# Side-chain swaps in a nanobody against a SnoaL-like protein

The target is a SnoaL-like domain-containing protein from Nocardiaceae.

Target sequence: MSEITHADVVYGVQTAIAMYTQALDTGRTDDIVATFGAEATSEIDGVGTFQGHDALQEVYAGMVPTAPQRHLVGNIVITSWTAGEAAATSDLVFLLRGENGWAVQLLGRYEDVLVRDGDAWLFRSRKLSLTM

Starting nanobody (the binder): EVQLQASGGGLVQPGGSLRLSCAASGITLSDYFVSWYRQAPGKQREVVATISDDGKAFYQDSVEGRFTISRDMAKNTVYLQMNSLKPEDTAVYFCNALNLWERGGRYWGQGTQVTVSS

Backbone model:
Amino acid sequence: MSEITHADVVYGVQTAIAMYTQALDTGRTDDIVATFGAEATSEIDGVGTFQGHDALQEVYAGMVPTAPQRHLVGNIVITSWTAGEAAATSDLVFLLRGENGWAVQLLGRYEDVLVRDGDAWLFRSRKLSLTM
Amino acid sequence: EVQLQASGGGLVQPGGSLRLSCAASGITLSDYFVSWYRQAPGKQREVVATISDDGKAFYQDSVEGRFTISRDMAKNTVYLQMNSLKPEDTAVYFCNALNLWERGGRYWGQGTQVTVSS
């Protein structure tokens, strides 16, 4: 119970990523910010780099969906880990529902560092790079 | 056809100023996040300043207080006023317009060289 396994880390990292993406796709700005540690950094290609919950709240509040959308994140690889910290990379497919149905709007890649806080894993840094 | 025309680069001494311009045709910049990126030789391209579609400005920590991003909607142009320039600001600067809700809604201008040297 007190030991953290690789599988525990994988599960925690995947949960944090899923919570972030679902909160983003449903406009739940407070829940997006809650996936980050208090001094964490989000680097968003095309937008900027933001540190701390106040800055994160401000930028993510400007990203509330105006149409049905989905961030699908896959190919999650844990590149290093300890019981308290993990690094991961993943791929993003962003879909938006337009008048002609669902379409891929963006492809991207995340580079993430997460730290464990109790039973949760929180982003310390999240970097999104867009590929088109 | 969408075009972003970046201009205003040059050679300046440390402590000097430059103003970059990014003029757009084929899109209305107020619908876009408009960013200035810079890229020094051998380094990754990085965002230094962004103005959101609702007019809010964001800055990289290293330039905050020295750089000011602004826009003139009548001229469909975004500006980057760069004051108190340092050798570390030497880079090719690019403007970028991004609209997440438009398919293929990312456009790049050509780079303009900024060199800060005595």

The target's site spanned a strand-and-loop segment from Ile44 to Phe50, a helix bearing Glu58, and strands carrying Leu96, Gln105 and Leu130. Numbering runs sequentially along each chain, without an antibody scheme.

All structures and binding outcomes here were computed rather than measured. Each step was compared with the working design, the best one up to that point.

## Step 1: E102L

With E102L, the binder was predicted to bind equally well. Its CDR3 residue Glu102 only grazed target Gln105, as did leucine, so losing the charge apparently mattered little. Although binder Trp101 gained packing against target Phe94, the swap was dropped.

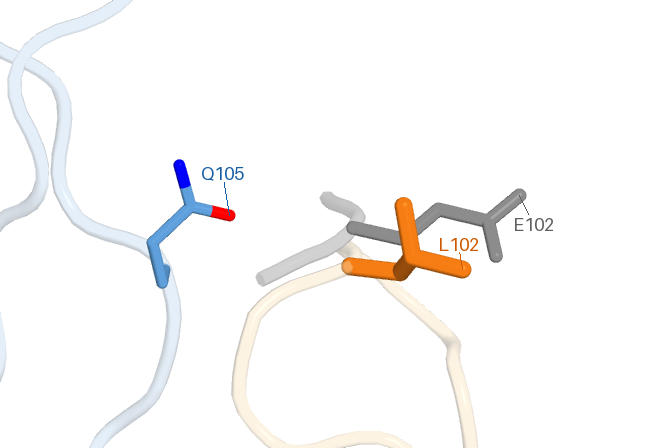
E102L beside target Gln105, with the old side chain gray, the new one orange and target residues blue. Throughout, dashed lines are the polar contacts of just the one model drawn; only those that persist from model to model count as bonds in the text.

## Step 2: F33Y

The F33Y variant was predicted to bind more strongly, and it became the working design. In CDR1, both phenylalanine and tyrosine rested against target Val47. Tyrosine kept the ring and added a hydroxyl, but no new contact explained the gain.

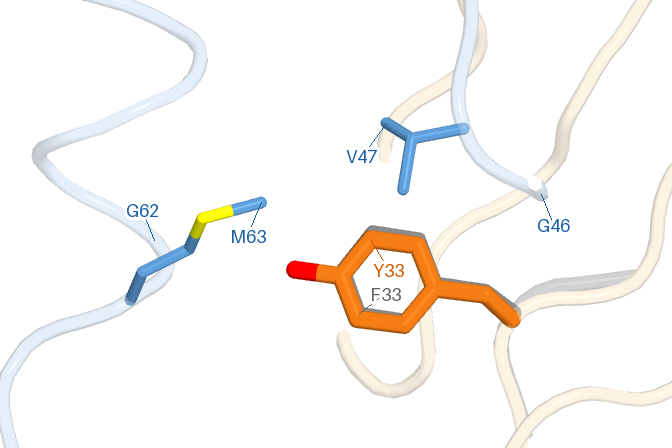
F33Y with target Gly46, Val47, Gly62 and Met63.

## Step 3: R106G

Under R106G, the predicted interface became far weaker. Arg106 in CDR3 had formed a salt bridge with target Asp45 and lain against Met132. Glycine offered neither charge nor reach, a likely reason why no reliable complex emerged. Arginine stayed.

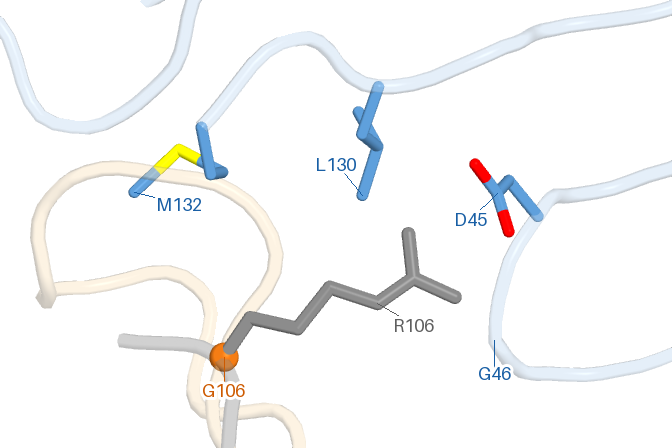
R106G laid onto the earlier pose, with target Asp45, Gly46, Leu130 and Met132.

## Step 4: E102L

When E102L was applied again, now alongside Tyr33, predicted binding stayed flat. Glutamate had brushed target Leu96 and Gln105, while leucine brushed only Gln105. The position still looked peripheral, and glutamate remained.

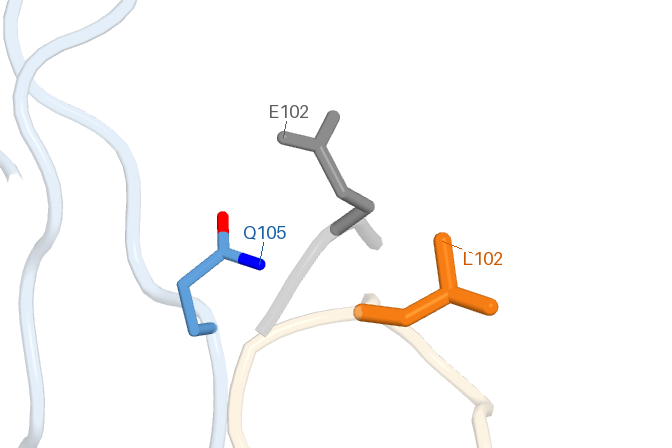
E102L near target Gln105, with the old binder laid onto the new pose.

## Step 5: K56R

The binder bearing K56R performed like the working design in the predictions and was set aside. Lys56 in CDR2 had leaned on target Glu58, whereas arginine hydrogen-bonded to that residue's backbone. Both are long and positive, plausibly suiting this acidic neighbor equally.

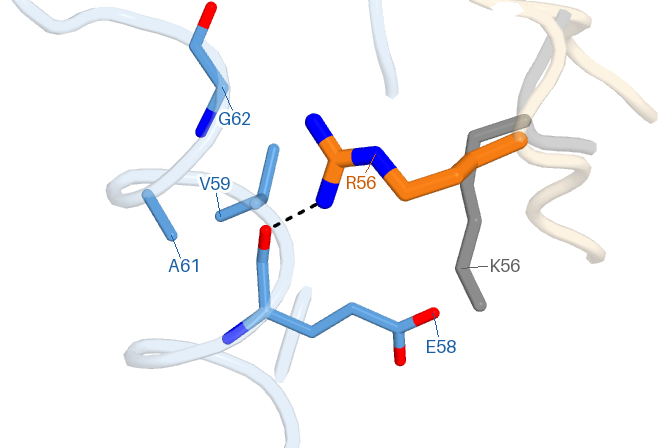
K56R with target Glu58, Val59, Ala61 and Gly62.

## Step 6: T50W

For T50W, predicted binding deteriorated sharply, so the swap was rejected. Thr50 in CDR2 had both packed against target Val47 and hydrogen-bonded to its backbone. Tryptophan gave no trustworthy pose, probably because its large rings could not fit where a short polar group had served.

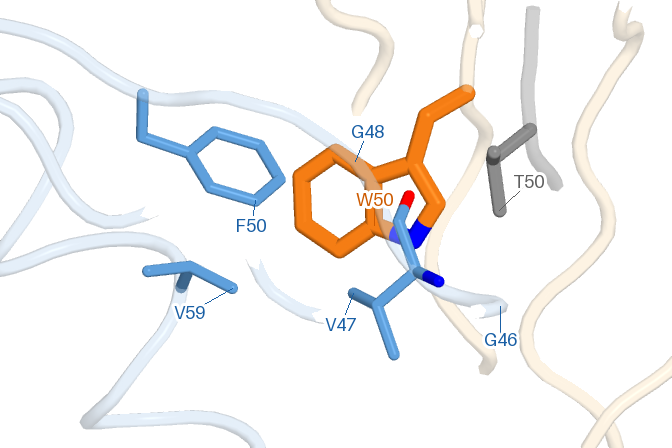
T50W with target Gly46, Val47, Gly48, Phe50 and Val59.

## Step 7: W101E

With W101E, the binder was expected to bind equally well. Trp101 in CDR3 had rested on target Met63. Glutamate instead hydrogen-bonded to target Thr66, packed against Leu96 and made a backbone hydrogen bond to Gln105, while binder Leu100 reached target Leu106. These contacts may have offset the lost rings, but tryptophan was retained.

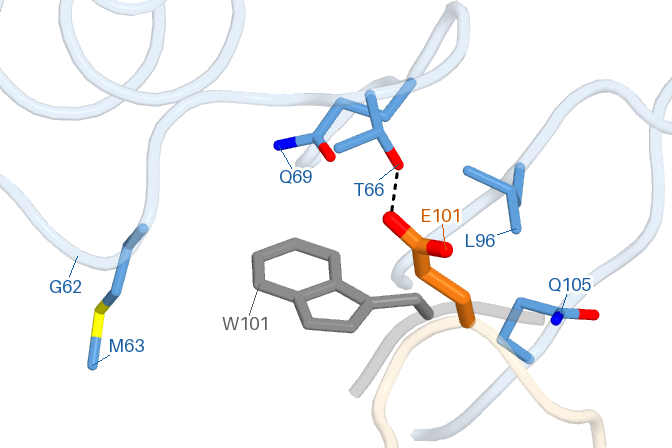
W101E with target Gly62, Met63, Thr66, Gln69, Leu96 and Gln105.

## Step 8: D53P+K56R

The D53P+K56R variant was predicted to bind more strongly, and both CDR2 swaps entered the working design. Neither Asp53 nor Pro53 touched the target consistently. Arg56 kept lysine's packing on target Glu58 and hydrogen-bonded to its backbone, while binder Arg103 gained a hydrogen bond to the backbone of target Val104. Since K56R alone had been neutral, proline may have helped by stiffening the loop, though it was never tested separately.

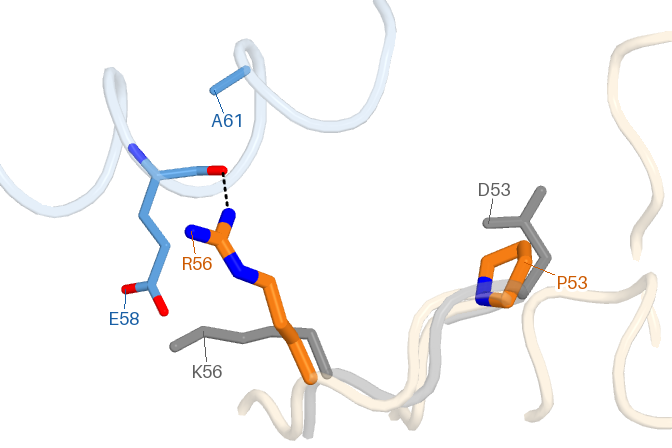
D53P+K56R with target Glu58 and Ala61.

## Step 9: R103M+R106H

Under R103M+R106H, the modeled interface became weaker, and both CDR3 arginines stayed. Met103 traded hydrogen bonds with target Val104 and Gln105 for packing against Leu96, Ala103 and Gln105. His106 touched target Leu130 but lost the Asp45 salt bridge and the Met132 contact.

Elsewhere, binder Tyr33 hydrogen-bonded to the backbone of target Gly62, binder Asn99 made a backbone hydrogen bond to target Gln105, and binder Leu100 met target Met63. These gains apparently fell short of replacing the arginines' interactions, though neither swap could be blamed individually.

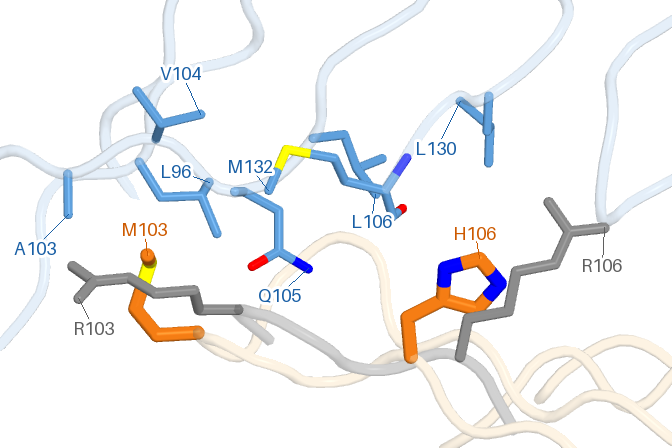
R103M+R106H with target Leu96, Ala103, Val104, Gln105, Leu130 and Met132.

## Step 10: T50Y

When T50Y was applied, predicted binding fell steeply, leaving no dependable pose. Tyrosine has a hydroxyl too, but at the far end of a ring, probably misplaced for threonine's hydrogen bond to the backbone of target Val47. Threonine stayed.

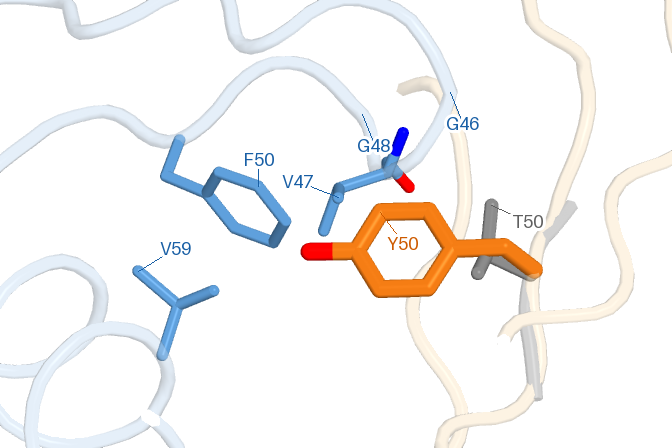
T50Y laid onto the earlier pose, with target Gly46, Val47, Gly48, Phe50 and Val59.

## Step 11: L98A

The binder bearing L98A was predicted to underperform the working design badly and was discarded. Leu98 in CDR3 had nestled against target Gly46 and Leu130. Alanine yielded no convincing complex, suggesting that a methyl group was too short to fill this nonpolar space.

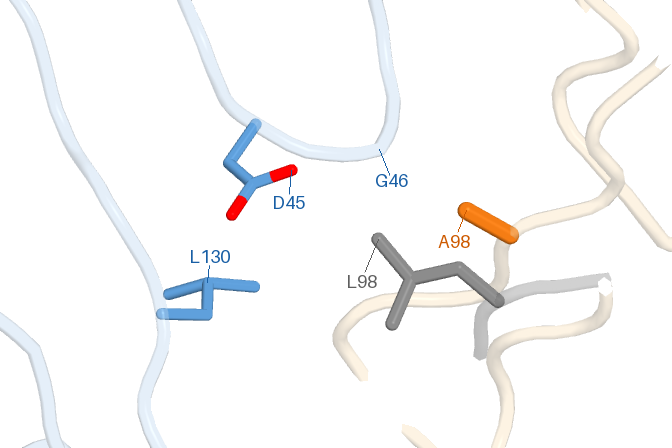
L98A with target Asp45, Gly46 and Leu130.

## Step 12: T50I

For T50I, computed binding deteriorated severely, with no settled pose, and threonine again remained. Isoleucine branches like threonine but is larger and lacks the hydroxyl. With the two aromatic swaps, this suggested that the backbone of target Val47 needed a small hydrogen-bonding partner.

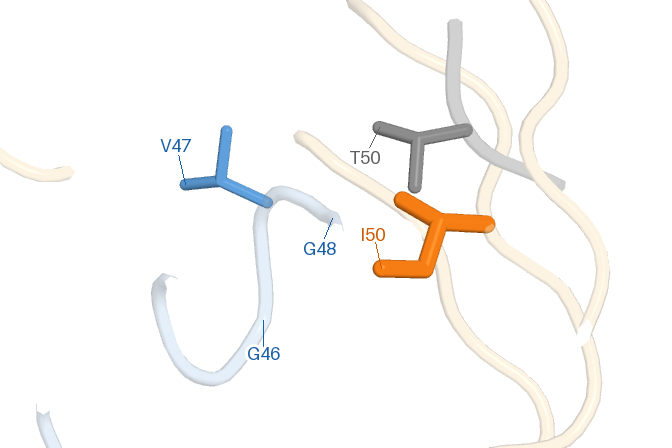
T50I with target Gly46, Val47 and Gly48.

## Step 13: R103E+R106D

With R103E+R106D, the binder was predicted to bind far worse, and the pair was dropped. The arginines had engaged target Val104, Gln105, Asp45 and Met132, whereas the acidic pair produced no credible complex. Repulsion between binder Asp106 and target Asp45 was plausible, but the two charge reversals were not separated.

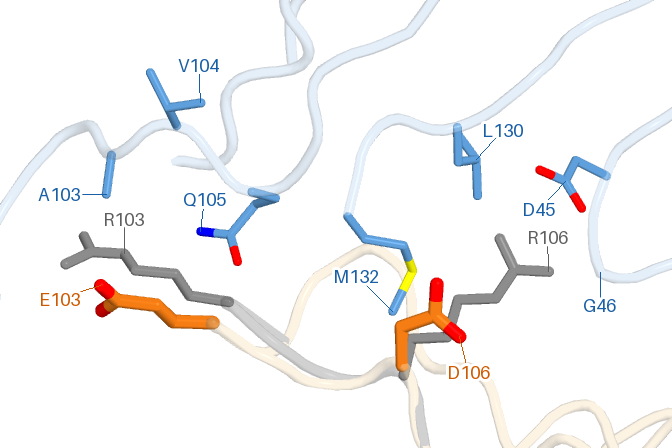
R103E+R106D laid onto the earlier pose, with target Asp45, Gly46, Val104, Gln105 and Met132.

## Step 14: F58L+G104S

The F58L+G104S variant was expected to bind much less strongly and was rejected, its placement uncertain. Phe58 in CDR2 had covered target Phe50, Glu58 and Val59, while Gly104 in CDR3 had scarcely met target Gln105. Leucine may have covered too little surface, or serine may have restricted a loop shape that glycine allowed.

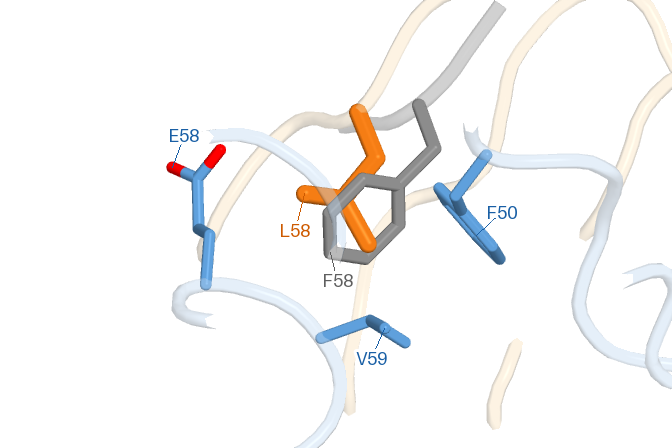
The F58L swap of this pair, with target Phe50, Glu58 and Val59.

## Step 15: L100F

Under L100F, the predicted interface became much stronger, and the swap was kept. Leu100 in CDR3 had only skimmed target Met63, Phe94, Gln105 and Leu106. Phenylalanine settled against target Val47, Leu106 and Leu130, and binder Trp101 gained a hydrogen bond to target Gln69. The broader ring probably filled a hydrophobic space that leucine had left partly empty.

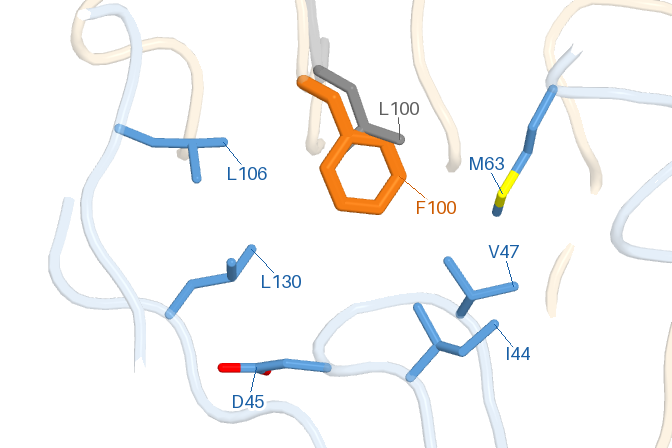
L100F with target Ile44, Asp45, Val47, Met63, Leu106 and Leu130.

## The final design

The best design carried F33Y+D53P+K56R+L100F. It had a confidently modeled interface and was predicted to bind far better than the starting nanobody.

Final sequence: EVQLQASGGGLVQPGGSLRLSCAASGITLSDYYVSWYRQAPGKQREVVATISPDGRAFYQDSVEGRFTISRDMAKNTVYLQMNSLKPEDTAVYFCNALNFWERGGRYWGQGTQVTVSS

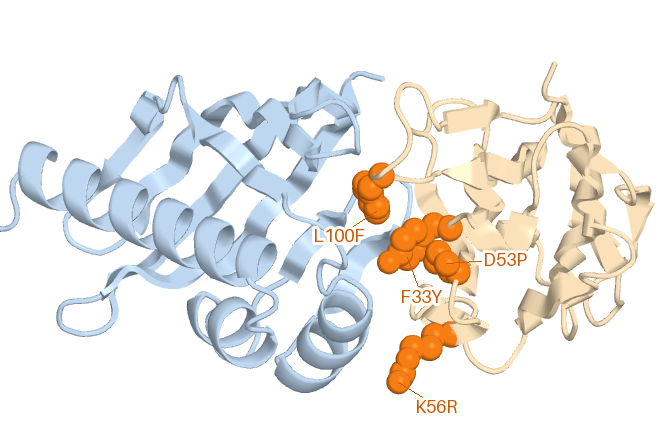
The final complex, with the target pale blue, the binder pale orange and changed side chains as orange spheres.

## What this target wants from a binder

The predictions favored a close fit around target Asp45, Gly46 and Val47: small, polar Thr50 against the backbone, Arg106 pairing with the aspartate, and Tyr33 on the valine. Binder Ser35 and Tyr37 also hydrogen-bonded to this segment, though neither was varied. Around target Leu130, the models favored hydrophobic bulk, with leucine at binder position 98 and phenylalanine at 100.

With less certainty, because of paired swaps, they supported keeping binder Phe58 against target Phe50, binder Arg103 beside target Val104, and the binder's Pro53 and Arg56 together, the arginine facing target Glu58. Binder positions 101 and 102 tolerated the swaps tried. The changes to avoid were enlarging Thr50, shrinking Leu98 and stripping the positive side chain from position 106.